# Reading a minibinder's interface with a BrnT toxin

The target is a BrnT family toxin, the toxic half of a bacterial toxin–antitoxin pair. The binding site spans several strands and a helical stretch, with exposed hydrophobic side chains bordered by acidic loops.

Target sequence: MSELRFEWDPHKAALNKRKHGVTFEDAQSVFSDERAKLIDDPDHSHDEERFILLGLSSSLRLLVVAHCYRAEGNVIRIISARKATREEQADYP

The starting design, an 87-residue minibinder with three helices: SLRRKLRFLLLYARIAMALLNVGTLSPEEAKTYFYRQAARFLEEEKEEELEEGVEEEEIEEEEKEALAIAASFLDRELAAYRARAAQ

The predicted pose of the binder on its target:
């Protein structure tokens, strides 16, 4: 398999869709948004560094995508995704 | 700081390669993606560092070093990708 890839827990993806109405496939598409803002998330960085990506999905929704980097950075793991709040939308360029 | 610049530039290189491997980007698009994201991040970082009183010479030295390291990482990953594609 390719070493640099996206990954997620299917159970968490199902929970996220139920809770937030956002699929992880849609969340992955945010990484293609060249205007997306990559932000530290130090409050949630316990055993591994956690980051936030704020950007537009391919379905044209502005999302907040929590993710981390595993396997020495070879895996981008999507943890959760939701629609940006009105306040967060102001941070999008 | 150099550590922060390198951290984020390496993240953008990893994102570019992940997008290449899923088929969203071509190898040339992955390279363009990396340099575009790196330039934008470094510009924003420099504005913040100047406001914090960091000397411009120090900022520019850090940018050069972080870019060299992250670009070298990207070049190695692209070479590995091309080698796999040739099989």
């Amino acid at each position: 398999m390719s070493e640099l890839r996206f990954e997620w827990d299917p159970h968490k993806a199902a929970l996220n869709k139920r809770k937030h109405g956002v699929t992880f496939e849609d969340a992955q598409s945010v990484f293609s948004d060249e205007r997306a803002k990559l932000i530290d998330d130090p409050d949630h960085s316990h055993d591994e560094e956690r980051f936030i990506l704020l950007g537009l999905s391919s379905s044209l929704r502005l999302l907040v995508v929590a993710h981390c980097y595993r396997a020495e950075g070879n895996v981008i793991r999507i943890i959760s995704a939701r629609k940006a709040t009105r306040e967060e939308q102001a941070d999008y360029p | 700081s150099l550590r922060r610049k390198l951290r984020f530039l390496l993240l953008y290189a990893r994102i570019a390669m992940a997008l290449l491997n899923v088929g969203t980007l071509s190898p040339e698009e992955a390279k363009t993606y990396f340099y575009r994201q790196a330039a934008r991040f470094l510009e924003e970082e420099k504005e913040e560092e100047l406001e914090e009183g960091v000397e411009e010479e120090e900022i520019e030295e850090e940018e050069k070093e972080a870019l060299a390291i992250a670009a070298s990482f990207l070049d190695r990953e692209l070479a590995a990708y091309r080698a796999r594609a040739a099989q």

All structures and binding changes here come from a computational model, and none has been observed experimentally. Each mutant is compared with the incumbent, the best design so far.

## 1. Position 7

The binder's Arg7, in helix 1, forms salt bridges with the target's Asp40 and Glu49 and rests against its Phe51. Is isoleucine in place of Arg7 worth it?

Result: Probably not; binding is predicted to fall. Isoleucine only grazes Phe51. Short and uncharged, it cannot pair with the acidic residues, which likely explains the loss.

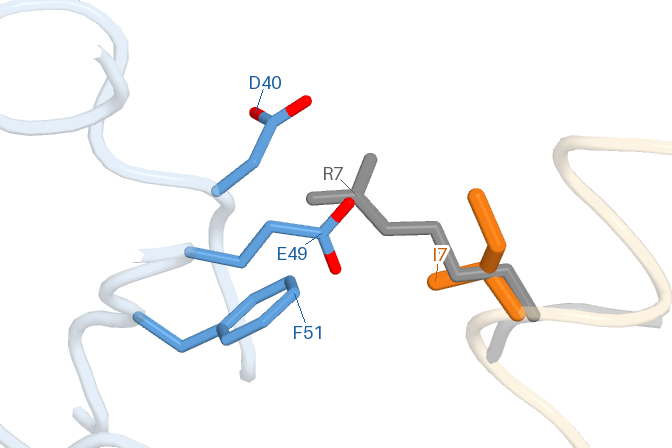
Isoleucine in place of Arg7 near target Asp40, Glu49 and Phe51, with the old side chain gray, the new one orange and target residues blue. Each close-up shows one of several predicted models, with close polar atoms joined by dashes; the text goes by what most predictions agree on, which may be fewer bonds.

## 2. Position 12

The binder's Tyr12, also in helix 1, lies against the target's Leu38. Tighter or looser binding with isoleucine in place of Tyr12?

Result: Looser, by prediction. Isoleucine hardly reaches Leu38, and binder Tyr33 loses touch with target Glu34. The aromatic ring probably covers the leucine better than a shorter, branched side chain can.

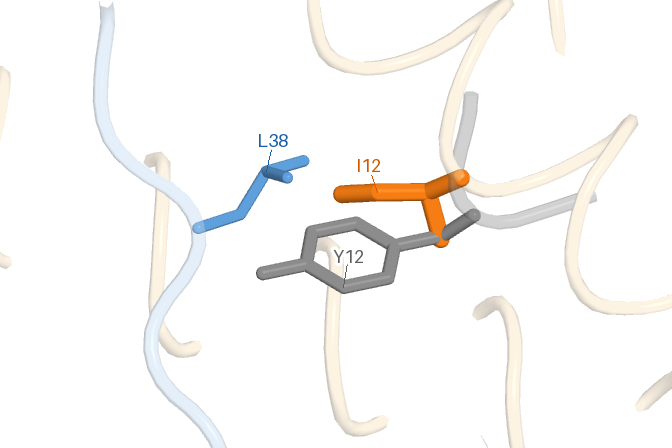
Isoleucine in place of Tyr12, beside target Leu38.

## 3. Position 14

The binder's Arg14, in helix 1, touches the target's Leu4 and Gly73 and hydrogen-bonds to the Gly73 backbone. Does asparagine in place of Arg14 damage the interface?

Result: Yes, predicted binding suffers badly. The model cannot place this mutant reliably, so its contacts are unknown. Asparagine may simply be too short to span the gap.

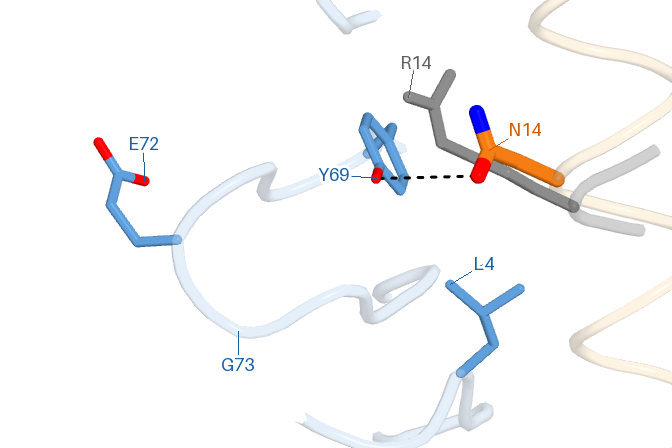
Asparagine in place of Arg14, with target Leu4, Tyr69, Glu72 and Gly73.

## 4. Position 8

The binder's Phe8, in helix 1, nestles against the target's Leu38, Asp40 and Phe51. How does glutamine in place of Phe8 affect binding?

Result: Very unfavourably, the model predicts. Again, no trustworthy arrangement of the complex emerges. A polar amide is plausibly a poor replacement for a ring on this largely hydrophobic patch.

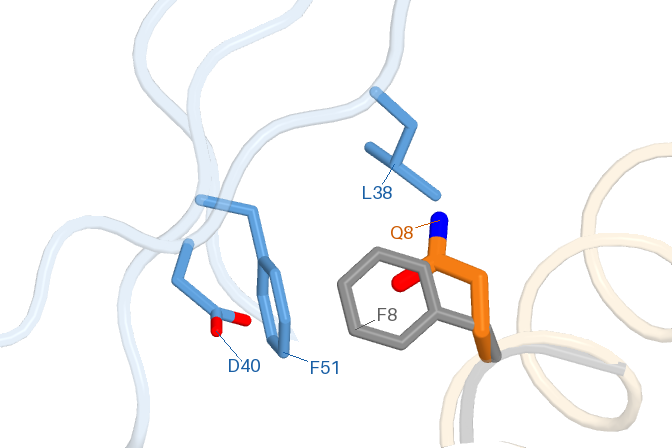
Glutamine in place of Phe8, overlaid on the earlier design's pose, with target Leu38, Asp40 and Phe51.

## 5. Position 68

The binder's Ala68, in helix 3, has no consistent contact with the target. Is aspartate in place of Ala68 worthwhile?

Result: Not for binding; no real change is expected. Aspartate also stays clear of the target, so its charge probably matters little. Binder Arg40 loses a hydrogen bond to the target's Arg35 backbone at no evident cost.

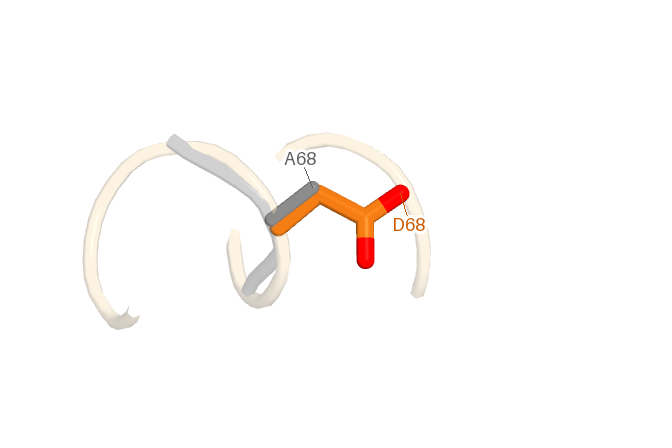
Aspartate in place of Ala68, with no target residue near enough to draw.

## 6. Position 11

The binder's Leu11, in helix 1, meets the target's Leu38, Phe51 and Tyr69. Does alanine in place of Leu11 tighten or loosen binding?

Result: It tightens predicted binding, and this mutant becomes the incumbent. Alanine keeps only the Phe51 contact, but its neighbours gain. Binder Arg7 and Tyr12 hydrogen-bond to the backbones of target Arg50 and Leu38, respectively, and binder Phe8 reaches target Ile39.

A smaller side chain may let the helix settle closer to the strands. That apparently outweighs losing Arg7's salt bridge to target Glu49 and binder Arg14's hold on target Gly73.

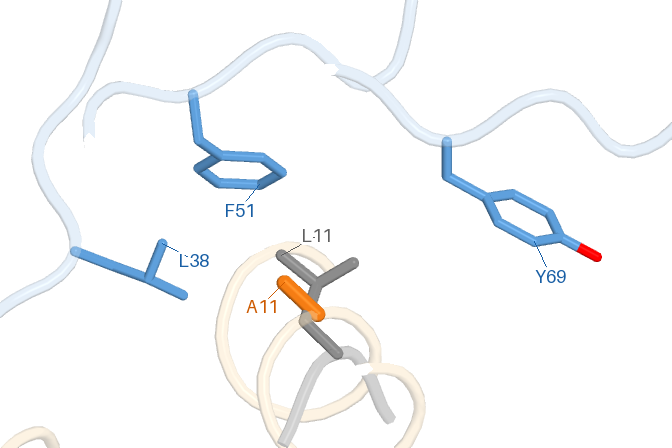
Alanine in place of Leu11, with target Leu38, Phe51 and Tyr69.

## 7. Position 15

The binder's Ile15, in helix 1, now sits against the target's Phe31 and Leu38. Does tryptophan in place of Ile15 harm the interface?

Result: Yes, binding is expected to suffer severely. Tryptophan touches target Phe31, Ala36 and Leu53 and hydrogen-bonds to the Phe31 backbone. However, binder Tyr12 loses its hydrogen bond, while binder Arg14 and Leu19 part from target Leu4 and Phe6. The bulky ring probably dislodges its neighbours.

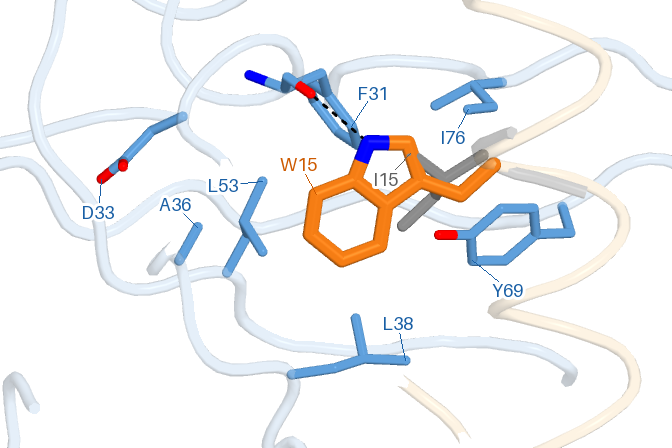
Tryptophan in place of Ile15, with surrounding target residues including Phe31, Ala36, Leu38 and Leu53.

## 8. Position 18

The binder's Ala18, in helix 1, touches the target's Phe6. What is the effect of valine in place of Ala18?

Result: Strongly unfavourable; predicted binding drops sharply. Valine contacts target Leu4, Phe6 and Ile76, but binder Arg14, Leu19 and Asn21 lose contacts with target Leu4, Phe6 and Glu3, respectively. Even modest extra bulk seems to wedge the surfaces apart.

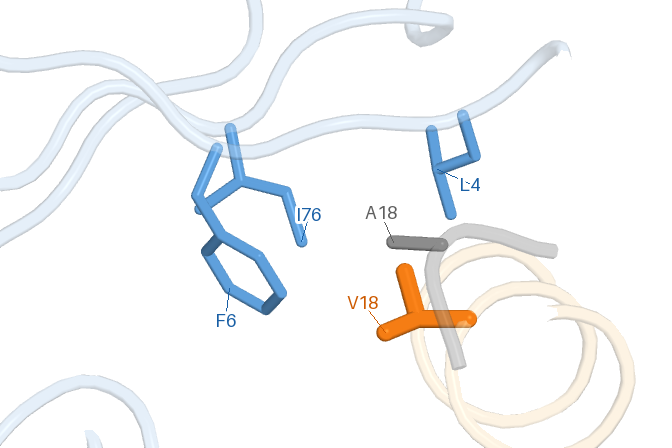
Valine in place of Ala18, with target Leu4, Phe6 and Ile76.

## 9. Position 15, revisited

The incumbent still has isoleucine here, against the target's Phe31 and Leu38. Is methionine in place of Ile15 worth trying?

Result: Probably not; a large fall in binding is predicted. Methionine keeps both contacts and extends to target Leu53, while binder Leu19 slips off target Phe6. Tryptophan also reached Leu53 at the expense of that contact, suggesting that longer side chains disturb the fit, even flexible ones.

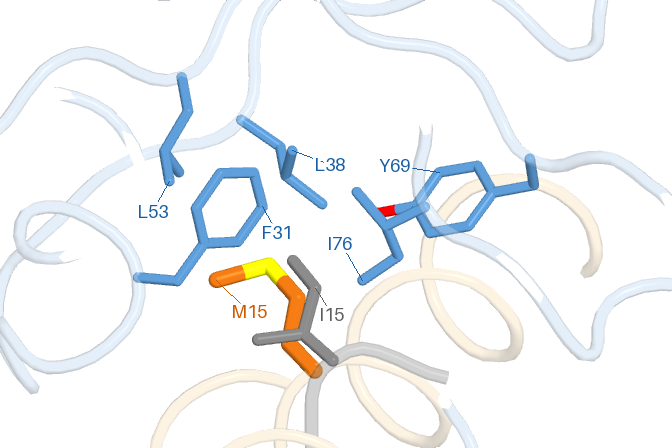
Methionine in place of Ile15, with target Phe31, Leu38, Leu53, Tyr69 and Ile76.

## 10. Position 22

The binder's Val22, late in helix 1, just brushes the target's Gln28. Tighter or looser with glutamine in place of Val22?

Result: Tighter in the model, making this the new incumbent. Glutamine hydrogen-bonds to Gln28 and leans on target Phe6, while binder Ala18 gains contacts with target Leu4 and Arg5. The longer side chain probably suits a spot offering both a ring to lie against and a polar partner.

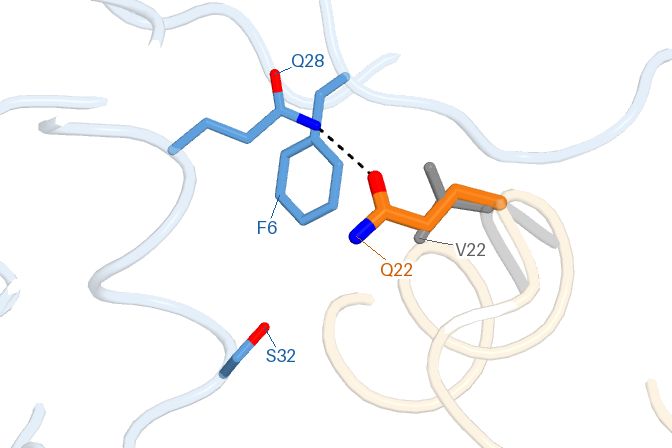
Glutamine in place of Val22, with target Phe6, Gln28 and Ser32.

## 11. Position 37

The binder's Gln37, in helix 2, now hydrogen-bonds to the backbone of the target's Ala36. Does isoleucine in place of Gln37 damage the interface?

Result: Yes, binding is predicted to weaken. Isoleucine touches target Glu34, and binder Tyr33 gains contacts, but the Ala36 hydrogen bond disappears. This loop likely prefers a side chain that can donate hydrogen bonds.

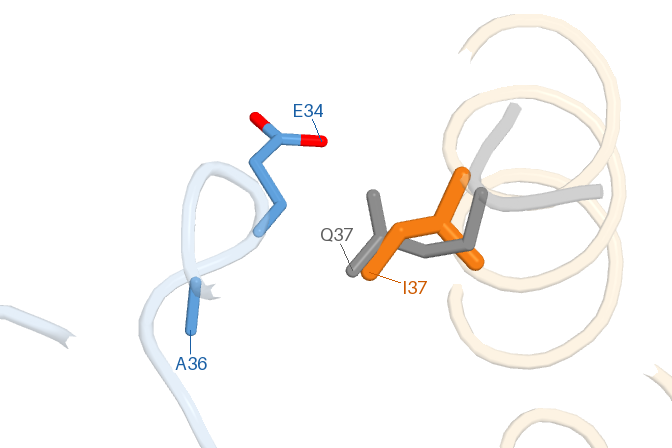
Isoleucine in place of Gln37, with target Glu34 and Ala36.

## 12. Position 37, revisited

The incumbent retains glutamine, bonded to the target's Ala36 backbone. How does lysine in place of the binder's Gln37 affect binding?

Result: Favourably; computed binding improves, and the mutant takes over as incumbent. Lysine hydrogen-bonds to the backbones of target Asp33, Glu34 and Ala36 and lies along Glu34. Its positively charged tip probably suits the carbonyl oxygens of this acidic loop, offering what isoleucine could not.

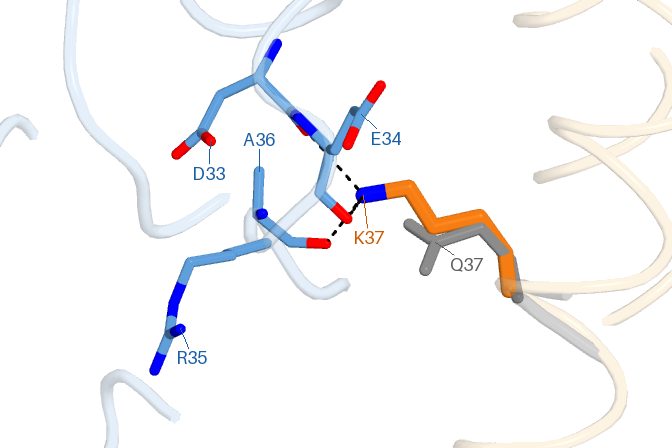
Lysine in place of Gln37, with target Asp33, Glu34, Arg35 and Ala36.

## 13. Position 18, revisited

The binder's Ala18 now touches the target's Arg5 and Phe6. Is isoleucine in place of Ala18 worth it?

Result: Probably not; binding is predicted to fall steeply. Like valine, isoleucine contacts target Leu4, Phe6 and Ile76, while binder Arg14 and Leu19 lose Leu4 and Phe6. The repeated pattern suggests there is too little room for a branched side chain.

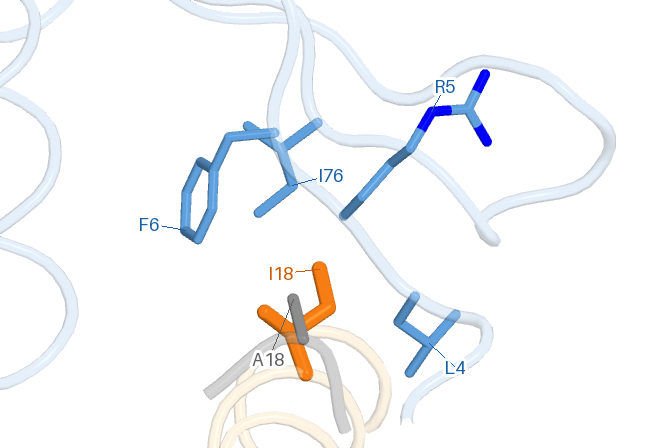
Isoleucine in place of Ala18, with target Leu4, Arg5, Phe6 and Ile76.

## 14. Position 3

The binder's Arg3, at the start of helix 1, forms a salt bridge with the target's Glu48. Tighter or looser with histidine in place of Arg3?

Result: Neither, really, by prediction, so the incumbent stays. Histidine touches Glu48 and hydrogen-bonds to it, perhaps making up for the salt bridge.

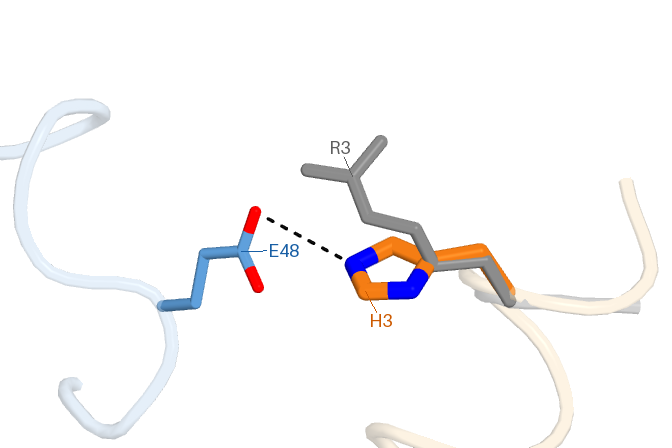
Histidine in place of Arg3, beside target Glu48.

## 15. Position 84

The binder's Arg84, late in helix 3, lies against the target's Glu3 and forms a salt bridge with it. Does isoleucine in place of Arg84 hurt the interface?

Result: No, binding is expected to hold about level. Isoleucine touches target Met1 instead. A salt bridge near the ends of both chains may contribute little.

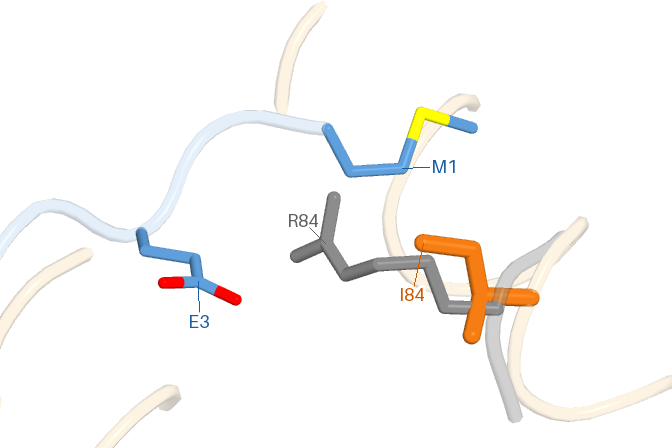
Isoleucine in place of Arg84, with target Met1 and Glu3.

## 16. Position 33

The binder's Tyr33, in helix 2, hydrogen-bonds to the backbone of the target's Phe31. What does glutamine in place of Tyr33 do to binding?

Result: The effect is neutral; predicted binding is essentially unaltered, and the incumbent stands. Glutamine only skims Phe31, so the hydrogen bond appears dispensable, although new contacts from binder Ala18 and Leu19 may compensate.

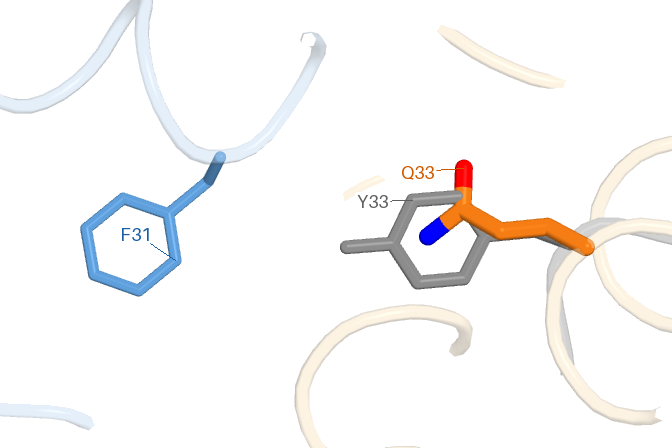
Glutamine in place of Tyr33, beside target Phe31.

## What this target wants from a binder

The best design is mutant 12, carrying alanine at position 11, glutamine at 22 and lysine at 37. Its interface is modelled with confidence, and it is predicted to bind far better than the starting design.

Final sequence: SLRRKLRFLLAYARIAMALLNQGTLSPEEAKTYFYRKAARFLEEEKEEELEEGVEEEEIEEEEKEALAIAASFLDRELAAYRARAAQ

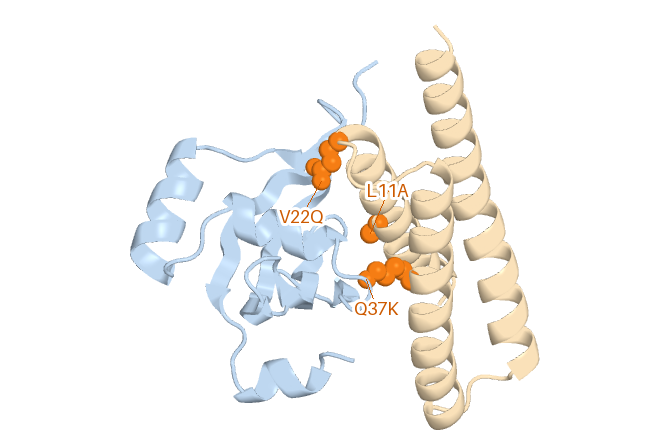
The final complex, with the target pale blue, the binder pale orange and side chains that differ from the start as orange spheres.

The predictions favor a close-fitting helix 1 as the main interface. On the binder, they favor aromatic rings at 8 and 12 over the target's Leu38, isoleucine at 15 against its Phe31, and small alanines at 11 and 18. Around that core, they favor long polar side chains: arginine at 7 for target Asp40, arginine at 14 along target Leu4, glutamine at 22 for target Gln28, and lysine at 37 for the backbone of the target's Asp33–Ala36 loop.

Binder positions 3, 33, 68 and 84 tolerate the substitutions tried. The changes to avoid, on these predictions, are shortening the arginines at 7 and 14, removing the rings at 8 and 12, putting a hydrophobic side chain at 37, and adding length or bulk at 15 or 18, where new contacts come at the neighbours' expense.